Antibody Fv designs against a PqqD family protein from Azospirillum

Target, the Azospirillum PqqD family protein (possibly one domain of it): MVEDRMETLTPLPHSTLLIRSDDILAAELDGETVLLKIERGAYFGLDDIGGEVWRLLETPLAAGDLYGALSGRYDADAATIESDLAPVLVEMMGEGLIRVAA

Starting Fv, numbered sequentially along each chain: VH: QVQLVQSGAEVKKPGASVKVSCKASGYTFAIYSINWVRQATGQGLEWMGGMGRSSGGPGYAQKFQGRVTMTTNTAISTAYMELSSLRSEDTAVYYCVRQLGFVKSPDSGYYFDPWGQGTLVTVSS VL: QSVLTQPPSASGTPGQRVTISCSGSSSNIGSSGVSWYQQLPGTAPKLLIYSNNRRPSGVPDRFSGSKSGTSASLAIGGLQSEDEADYYCAAEDISLNEPAVFGGGTRLTVL

Backbone model:
Amino acid sequence: MVEDRMETLTPLPHSTLLIRSDDILAAELDGETVLLKIERGAYFGLDDIGGEVWRLLETPLAAGDLYGALSGRYDADAATIESDLAPVLVEMMGEGLIRVAA
Amino acid sequence: QVQLVQSGAEVKKPGASVKVSCKASGYTFAIYSINWVRQATGQGLEWMGGMGRSSGGPGYAQKFQGRVTMTTNTAISTAYMELSSLRSEDTAVYYCVRQLGFVKSPDSGYYFDPWGQGTLVTVSS
Amino acid sequence: QSVLTQPPSASGTPGQRVTISCSGSSSNIGSSGVSWYQQLPGTAPKLLIYSNNRRPSGVPDRFSGSKSGTSASLAIGGLQSEDEADYYCAAEDISLNEPAVFGGGTRLTVL
Repeated sequence: MVEDRMETLTPLPHSTLLIRSDDILAAELDGETVLLKIERGAYFGLDDIGGEVWRLLETPLAAGDLYGALSGRYDADAATIESDLAPVLVEMMGEGLIRVAA
Repeated sequence: QVQLVQSGAEVKKPGASVKVSCKASGYTFAIYSINWVRQATGQGLEWMGGMGRSSGGPGYAQKFQGRVTMTTNTAISTAYMELSSLRSEDTAVYYCVRQLGFVKSPDSGYYFDPWGQGTLVTVSS
Repeated sequence: QSVLTQPPSASGTPGQRVTISCSGSSSNIGSSGVSWYQQLPGTAPKLLIYSNNRRPSGVPDRFSGSKSGTSASLAIGGLQSEDEADYYCAAEDISLNEPAVFGGGTRLTVL
């Protein structure tokens, strides 16, 4: 599993397969996505873009396809979306909410 | 480079309104929220409100409820803050800020980066 | 009145370590990550620390943040004359439903 240190804002290769981490329960509470990491009993809230990324990863998705889906939604080119999403993905990966598949 | 550029300084009389613009560049405007923070001369920072993407429409600090309107024009990547019924206490520098922070927990949260250069609004008779 | 409490001033000499406190409650610092902003004279604030202890790119590692319970602290090691500025802490407040409440600011003087 390669999820090491996306501390820089370097974009993922477009073929990189992204998935939700295991053992996370999700719920919607008052329009907010709330996640529970079962192993640690830790709770996380997601903002709108984080919640949208989470929902798109209901099934595994290549990074390029994630960018494409959001590009269409926000009417922005995929390269700009890729750059804008880097801090979102870094934060979600850093909290162990999503990961790169093996 | 992400940048927020605000409209120029304004001089207003009590009772008037002011509308400050904030043009964003270097990122997809719709993905991140713009907030507004003001600072009276020699005073601290005060959050006024923000355009929430999470729950629809803008949220305002209670102190400004009824006097402030925050809007956006996504086609030109610009946010606006309008403050009405101005009084001398409203003399301040008004900042737009981009809100970051995508996961909420005791170890993470919202933060602002970058800040606009500020717009001085002077209210005097 | 600021929701978060900071000392109004702090001072040090070049090379010293200075700390600035920020006191809040369970509805803000106790439940949300803290950010810190530096405001040099005549300029807009600049992000210095986010999520309690993280530094954005370009901020020197002599700036550090920490949090314990409902209190946060900014530490500035190896104090330099260009560190003379106002410093503000911020956190979300869930009781007020505001994404940021600020401290009153601390004016740091470098002697």

All structures here were modeled and all binding outcomes were predicted from those models, with nothing measured.

The first design put Gly101Leu into CDR-H3 of the starting VH. The glycine had only grazed the target's Asp47 and Glu91. The variant's predicted binding fell below that of the starting baseline. Leu101 rested against Asp47, but neighboring VH Phe102 lost its backbone hydrogen bonds with Asp47 and Glu91 and its contact with Ile49. The loop probably needed glycine's small size or flexibility to seat the next residue.

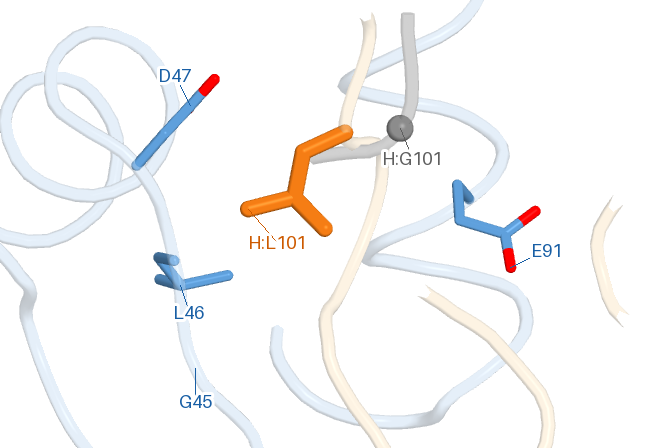
VH Gly101Leu beside target Asp47 and Glu91, with the old side chain in gray, the new one in orange and target residues in blue. Here and below, any dashes link polar atoms that lie close in one sampled model; the description keeps to bonds found in a majority of the models.

The next design combined VH Tyr27Arg and Thr28Gln in CDR-H1 with Ser54His in CDR-H2. Tyr27 had brushed the target's Asp84, Thr28 had hydrogen-bonded to Asp84 through both backbone and side chain, and the Ser54 backbone had bonded to Asp48. In this variant, the predicted hold on the target was far weaker. The binder could not be placed reliably, so no new contacts could be read. Losing the short threonine hydroxyl at Asp84 may have contributed, but the mutations were not tested separately.

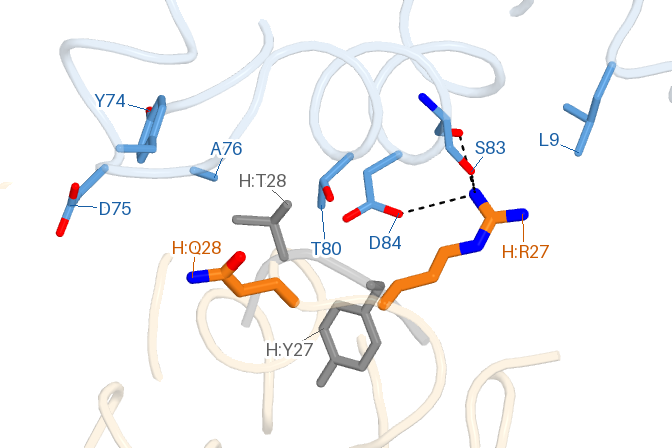
VH Thr28Gln and Tyr27Arg near target Tyr74, Thr80 and Asp84.

VH Val103Leu altered a CDR-H3 residue that nestled among the target's Phe44, Leu46, Glu91, Met92, Glu95 and Leu97, with a backbone hydrogen bond to Glu91. Once it was introduced, the Fv became a weaker binder in the prediction. Leu103 kept Phe44, Glu91 and Leu97 but lost the other contacts and the hydrogen bond, and VH Phe102 came away from Ile49. This largely hydrophobic pocket between strand and helix seemed to fit compact valine, while the longer leucine probably lifted the backbone.

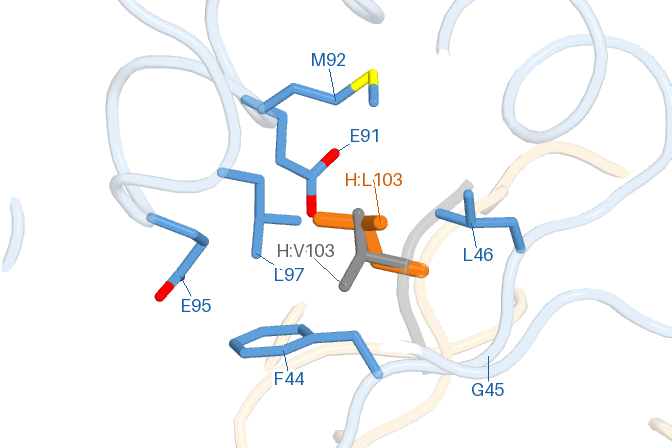
VH Val103Leu among target Phe44, Leu46, Glu91, Met92 and Leu97.

Another design paired VH Ala30Asp in CDR-H1 with VL Glu92Asp in CDR-L3. Ala30 had leaned on the target's Tyr74, and VL Glu92 had made no lasting contact. With both in place, the binder was expected to bind about as well as the baseline. Asp30 still met Tyr74, VL Asp92 stayed clear of the target, and VH Tyr110 gained contact with Asp47, including a hydrogen bond to its backbone. Both sites appeared tolerant, and the pair was not kept.

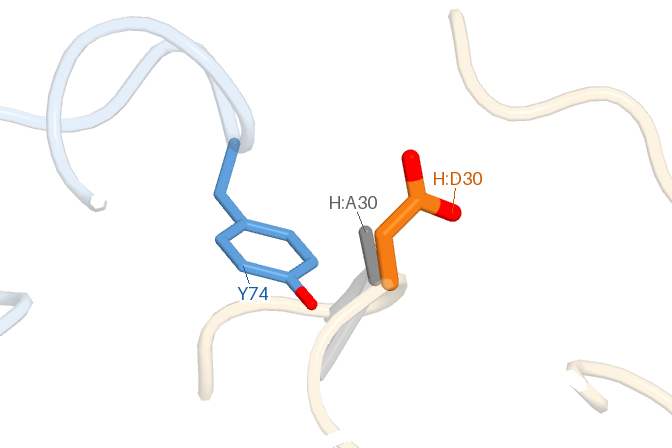
VH Ala30Asp next to target Tyr74.

VH Ile31Phe enlarged a CDR-H1 side chain that lay against the target's Ile49 and Tyr74. The variant's predicted binding paralleled the baseline. The ring kept both contacts and reached the helix residues Ile81, Asp84 and Leu85, while VH Tyr111 gained a hydrogen bond to Glu91. The contacts did not explain why this brought no gain. The patch evidently accepted either hydrophobic residue, and isoleucine stayed.

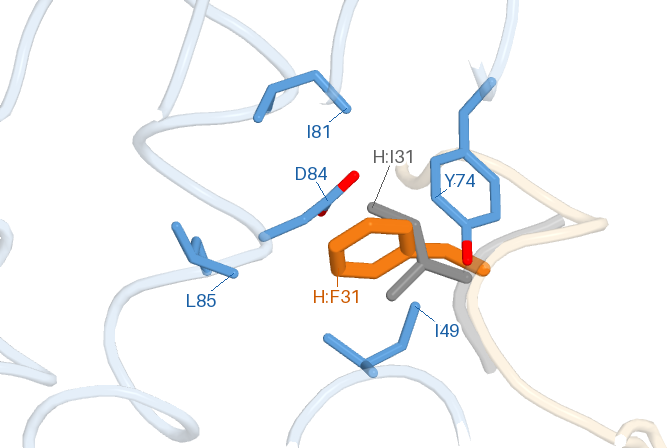
VH Ile31Phe with target Ile49, Tyr74, Ile81, Asp84 and Leu85.

VH Phe102Tyr added a hydroxyl to a CDR-H3 ring that touched the target's Asp47, Ile49, Pro87, Val88 and Glu91, while its backbone bonded to Asp47 and Glu91. In this variant, the modeled hold on the target was weaker. Tyr102 lost the Ile49 contact and the hydrogen bond to Glu91. The slightly longer ring probably had to shift, disturbing the backbone beneath it.

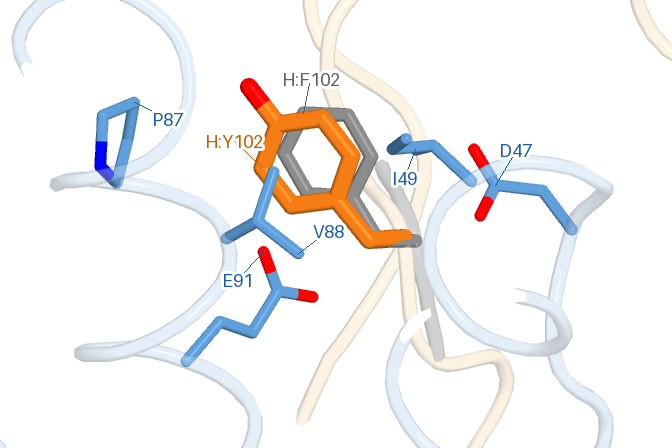
VH Phe102Tyr between target Asp47, Ile49, Pro87, Val88 and Glu91.

VH Phe102Arg replaced the same ring, between the target's Asp47 loop and the helix carrying Val88, with a long cationic chain. With it, the Fv became a weaker predicted binder. Arg102 kept both backbone bonds and formed a salt bridge with Asp47, but lost side-chain contact with Pro87 and Glu91. VH Thr28 also settled against Asp84. The salt bridge may not have repaid the cost of confining a flexible, charged group beside Ile49 and Val88.

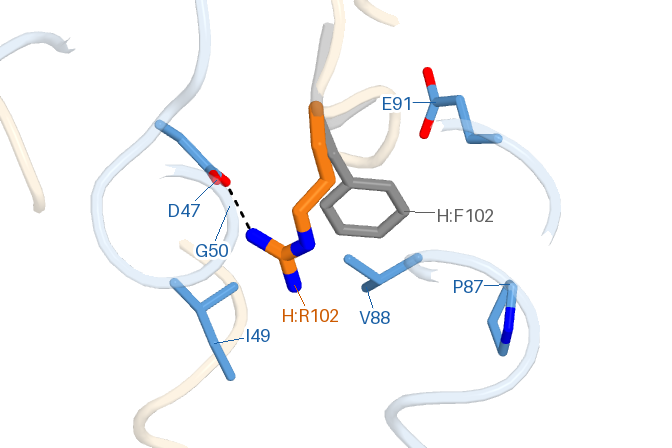
VH Phe102Arg near target Asp47, Ile49, Val88 and Glu91.

VH Val103Leu then appeared together with VH Lys104Val. Val103 had filled the pocket by the target's Phe44, and Lys104 had formed a salt bridge with Glu32 while lying against Gly45 and pairing with its backbone. With these mutations, the binder was expected to bind far worse, and the model gave no dependable arrangement of the complex. Leucine alone had already been unfavorable, so the larger drop suggested a further cost from replacing lysine, perhaps through the lost charge or branching beside the paired backbone.

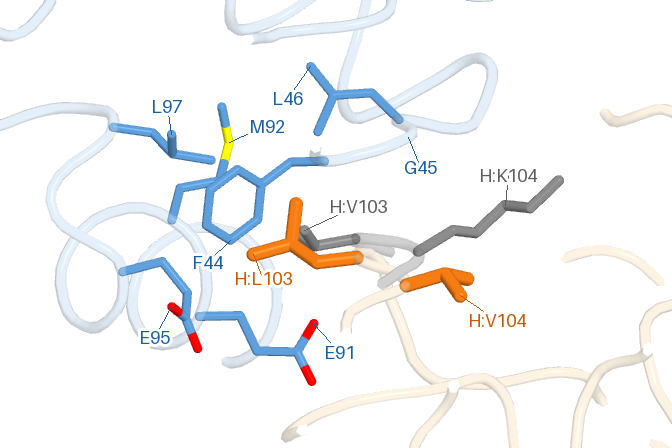
VH Val103Leu and Lys104Val near target Phe44, Gly45, Leu46 and Glu91.

The following design carried VH Ala30Gly and VH Pro58Ser. Ala30 had touched the target's Tyr74, whereas Pro58 in CDR-H2 had no stable contact. In the prediction this variant outperformed the starting design, and it became the baseline. Gly30 only skimmed Tyr74 and Ser58 stayed off the target, but VH Tyr32 gained contacts with Ile49 and Val88. Extra backbone freedom may have let CDR-H1 settle onto that hydrophobic surface, although neither mutation could be credited alone.

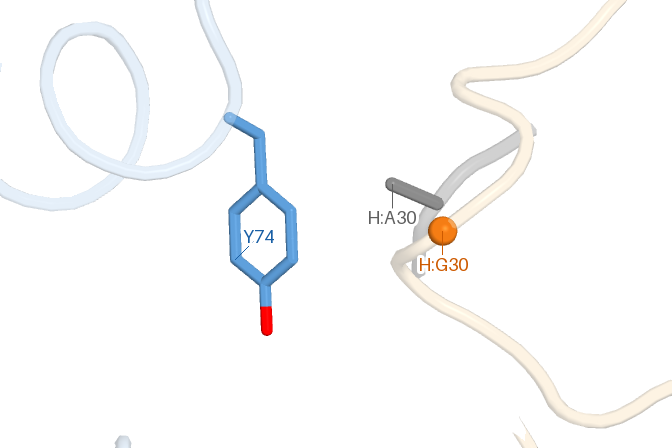
VH Ala30Gly next to target Tyr74.

VH Ser108Arg changed a CDR-H3 residue that had only just reached the target's Glu91 and Glu95. In this variant, the predicted hold was stronger, and the mutation joined the baseline. Arg108 lay along both glutamates and formed salt bridges with Glu95 and with Glu7 in the N-terminal loop. VH Thr28 gained contact with Ile81, and VH Val103 lost contact with Glu95. A long, positive side chain likely suited this acidic cluster because it could span carboxylates that serine could not engage.

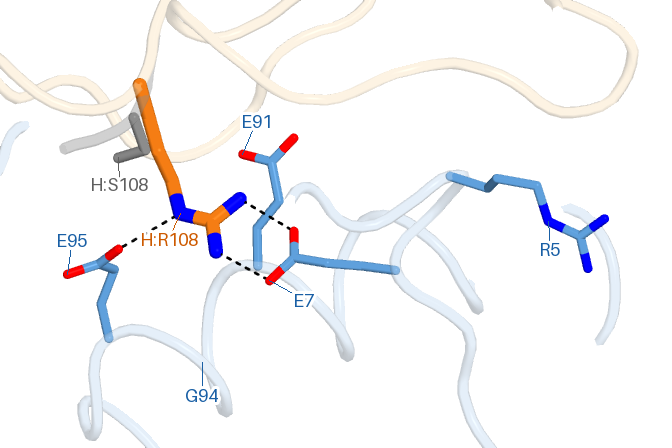
VH Ser108Arg among target Glu7, Glu91 and Glu95.

Next came VH Thr28Trp, Phe102Val and Arg108Lys. Thr28 had bonded to the target's Asp84 and touched Tyr74, Ala76 and Ile81. Phe102 had sat between Asp47 and the Val88 helix, and Arg108 had bridged Glu7 and Glu95. Once these were introduced, the Fv became a far weaker predicted binder. Its pose shifted. Trp28 reached Thr80 but lost the side-chain bond to Asp84, Val102 lost Ile49 and Pro87, and Lys108 held only Glu95. VH Ile31 left Tyr74, and VH Tyr32 lost Ile49 and its bond to the Asp84 backbone. The bulky tryptophan may have displaced CDR-H1, but the other mutations could have shared the cost.

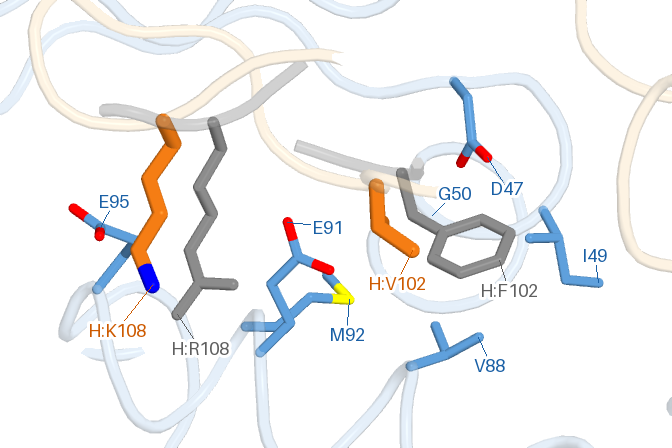
VH Phe102Val and Arg108Lys near target Asp47, Val88, Glu91 and Glu95.

A further design combined VH Lys104Ile, Arg108Thr and Tyr110Pro in CDR-H3. Lys104 had engaged the target's Glu32 and Gly45, Arg108 had paired with Glu7 and Glu95, and Tyr110 had lightly touched Asp47. With these in place, the binder was expected to bind far worse. Ile104 kept the Gly45 backbone pairing, Thr108 merely rested on Glu95, and Pro110 made no lasting contact. The salt bridges from both former cations disappeared, as did one between VL Arg54 and Glu7, and VH Asp107 came close to the like-charged Glu95. Removing positive charge from an acidic surface was a likely cause, though proline may also have strained the loop.

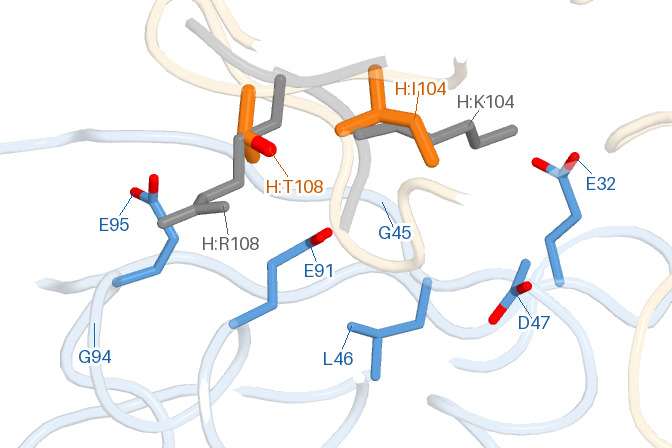
VH Lys104Ile and Arg108Thr near target Glu32, Gly45, Glu91 and Glu95.

VH Phe102Ser and Phe112Leu were then combined with VL Ser57Met. Phe102 had touched the target's Asp47, Ile49, Pro87, Val88 and Glu91. Phe112 in CDR-H3 had no persistent contact, and Ser57 in CDR-L2 had grazed Met6. The variant's predicted binding surpassed the baseline, and all three mutations were carried forward. Ser102 gave up most of the ring's contacts, but kept Val88 and both backbone bonds and added a hydrogen bond to Asp47. VL Met57 lay against Met6, while Leu112 stayed off the target. The gain could have come from the small hydroxyl, the methionine contact or an internal adjustment around Leu112. In this combination, at least, the ring at 102 was dispensable.

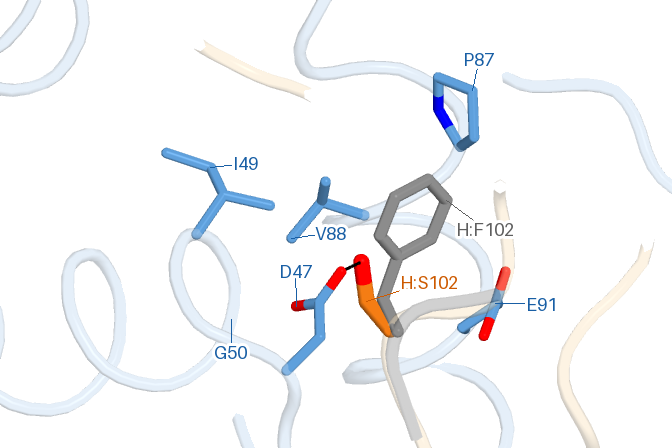
VH Phe102Ser near target Asp47, Val88 and Glu91.

VH Tyr32His changed a CDR-H1 ring that rested on the target's Ile49 and Val88 and hydrogen-bonded to the Asp84 backbone. In this variant, the predicted hold was essentially unchanged, and tyrosine was retained. His32 made only glancing contacts with those residues and Asp47, while VH Ser54 gained a hydrogen bond to Asp48. That bond may have offset the loss, or the tyrosine contacts may have mattered less than they appeared to.

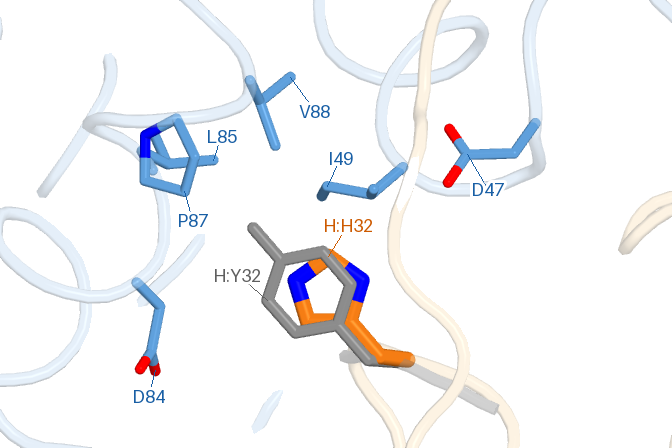
VH Tyr32His near target Asp47, Ile49, Asp84 and Val88.

Another design brought together VH Ser102Arg, VH Ser105Thr and VL Arg54Lys. Ser102 had bonded to the target's Asp47 and Glu91, and Ser105 had touched Phe44. VL Arg54 in CDR-L2 had formed a salt bridge with Glu7 while lying against the like-charged Arg5. Once these were introduced, the Fv became a far weaker binder in the prediction. No trustworthy binding mode emerged. Arginine at 102 had been unfavorable on its own earlier and probably contributed, but the effects of the two conservative mutations remained unresolved.

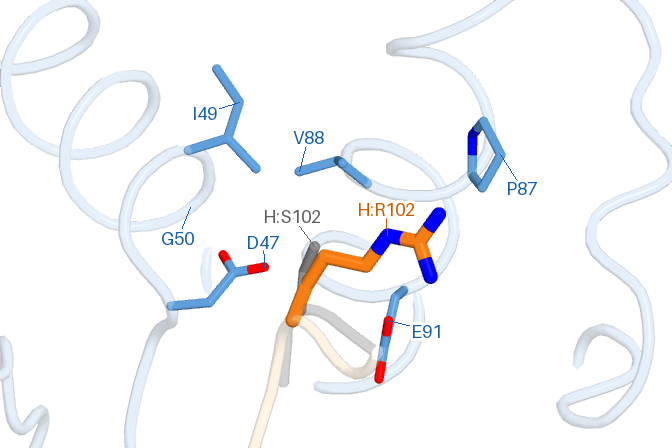
VH Ser102Arg near target Asp47, Ile49, Val88 and Glu91.

The best design overall carried VH Ala30Gly, Pro58Ser, Phe102Ser, Ser108Arg and Phe112Leu with VL Ser57Met. It was predicted to bind far better than the starting Fv, and its interface was modeled with confidence.

Its sequences were: VH: QVQLVQSGAEVKKPGASVKVSCKASGYTFGIYSINWVRQATGQGLEWMGGMGRSSGGSGYAQKFQGRVTMTTNTAISTAYMELSSLRSEDTAVYYCVRQLGSVKSPDRGYYLDPWGQGTLVTVSS VL: QSVLTQPPSASGTPGQRVTISCSGSSSNIGSSGVSWYQQLPGTAPKLLIYSNNRRPMGVPDRFSGSKSGTSASLAIGGLQSEDEADYYCAAEDISLNEPAVFGGGTRLTVL

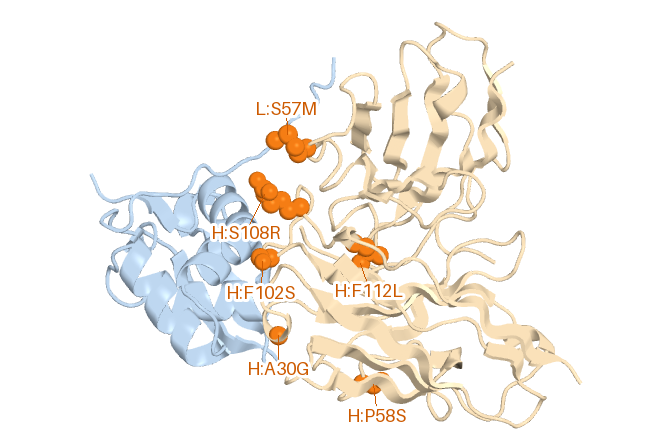
The whole final complex, with the target in pale blue, the binder in pale orange and side chains that differ from the start as orange spheres.

Overall, the predictions favored a CDR-H3 whose backbone stayed bonded to the target's Gly45, Asp47 and Glu91. That went with glycine at VH 101 and compact valine at VH 103, in the pocket by Phe44, Met92 and Leu97. Serine or phenylalanine served at VH 102. Arginine at VH 108, facing Glu7 and Glu95, was the only gain traced to a single mutation. Lysine at VH 104 also seemed preferred, although it was only replaced in combinations and its Glu32 salt bridge was absent from the final model.

On either side of that loop, the favored designs kept VH Thr28 bonded to the target's Asp84 and a hydrophobic VH 31 against Ile49 and Tyr74, with some latitude at VH 30 and 32. CDR-L2 ran along the target's N-terminal loop, with VL Asn53 and Arg55 pairing with the Arg5 backbone, Arg55 meeting Asp4, Arg54 meeting Glu7 and Met57 touching Met6. The predictions argued against leucine at VH 101 or 103 and tyrosine or arginine at VH 102. Less certainly, they also disfavored enlarging VH Thr28 or stripping positive charge from CDR-H3.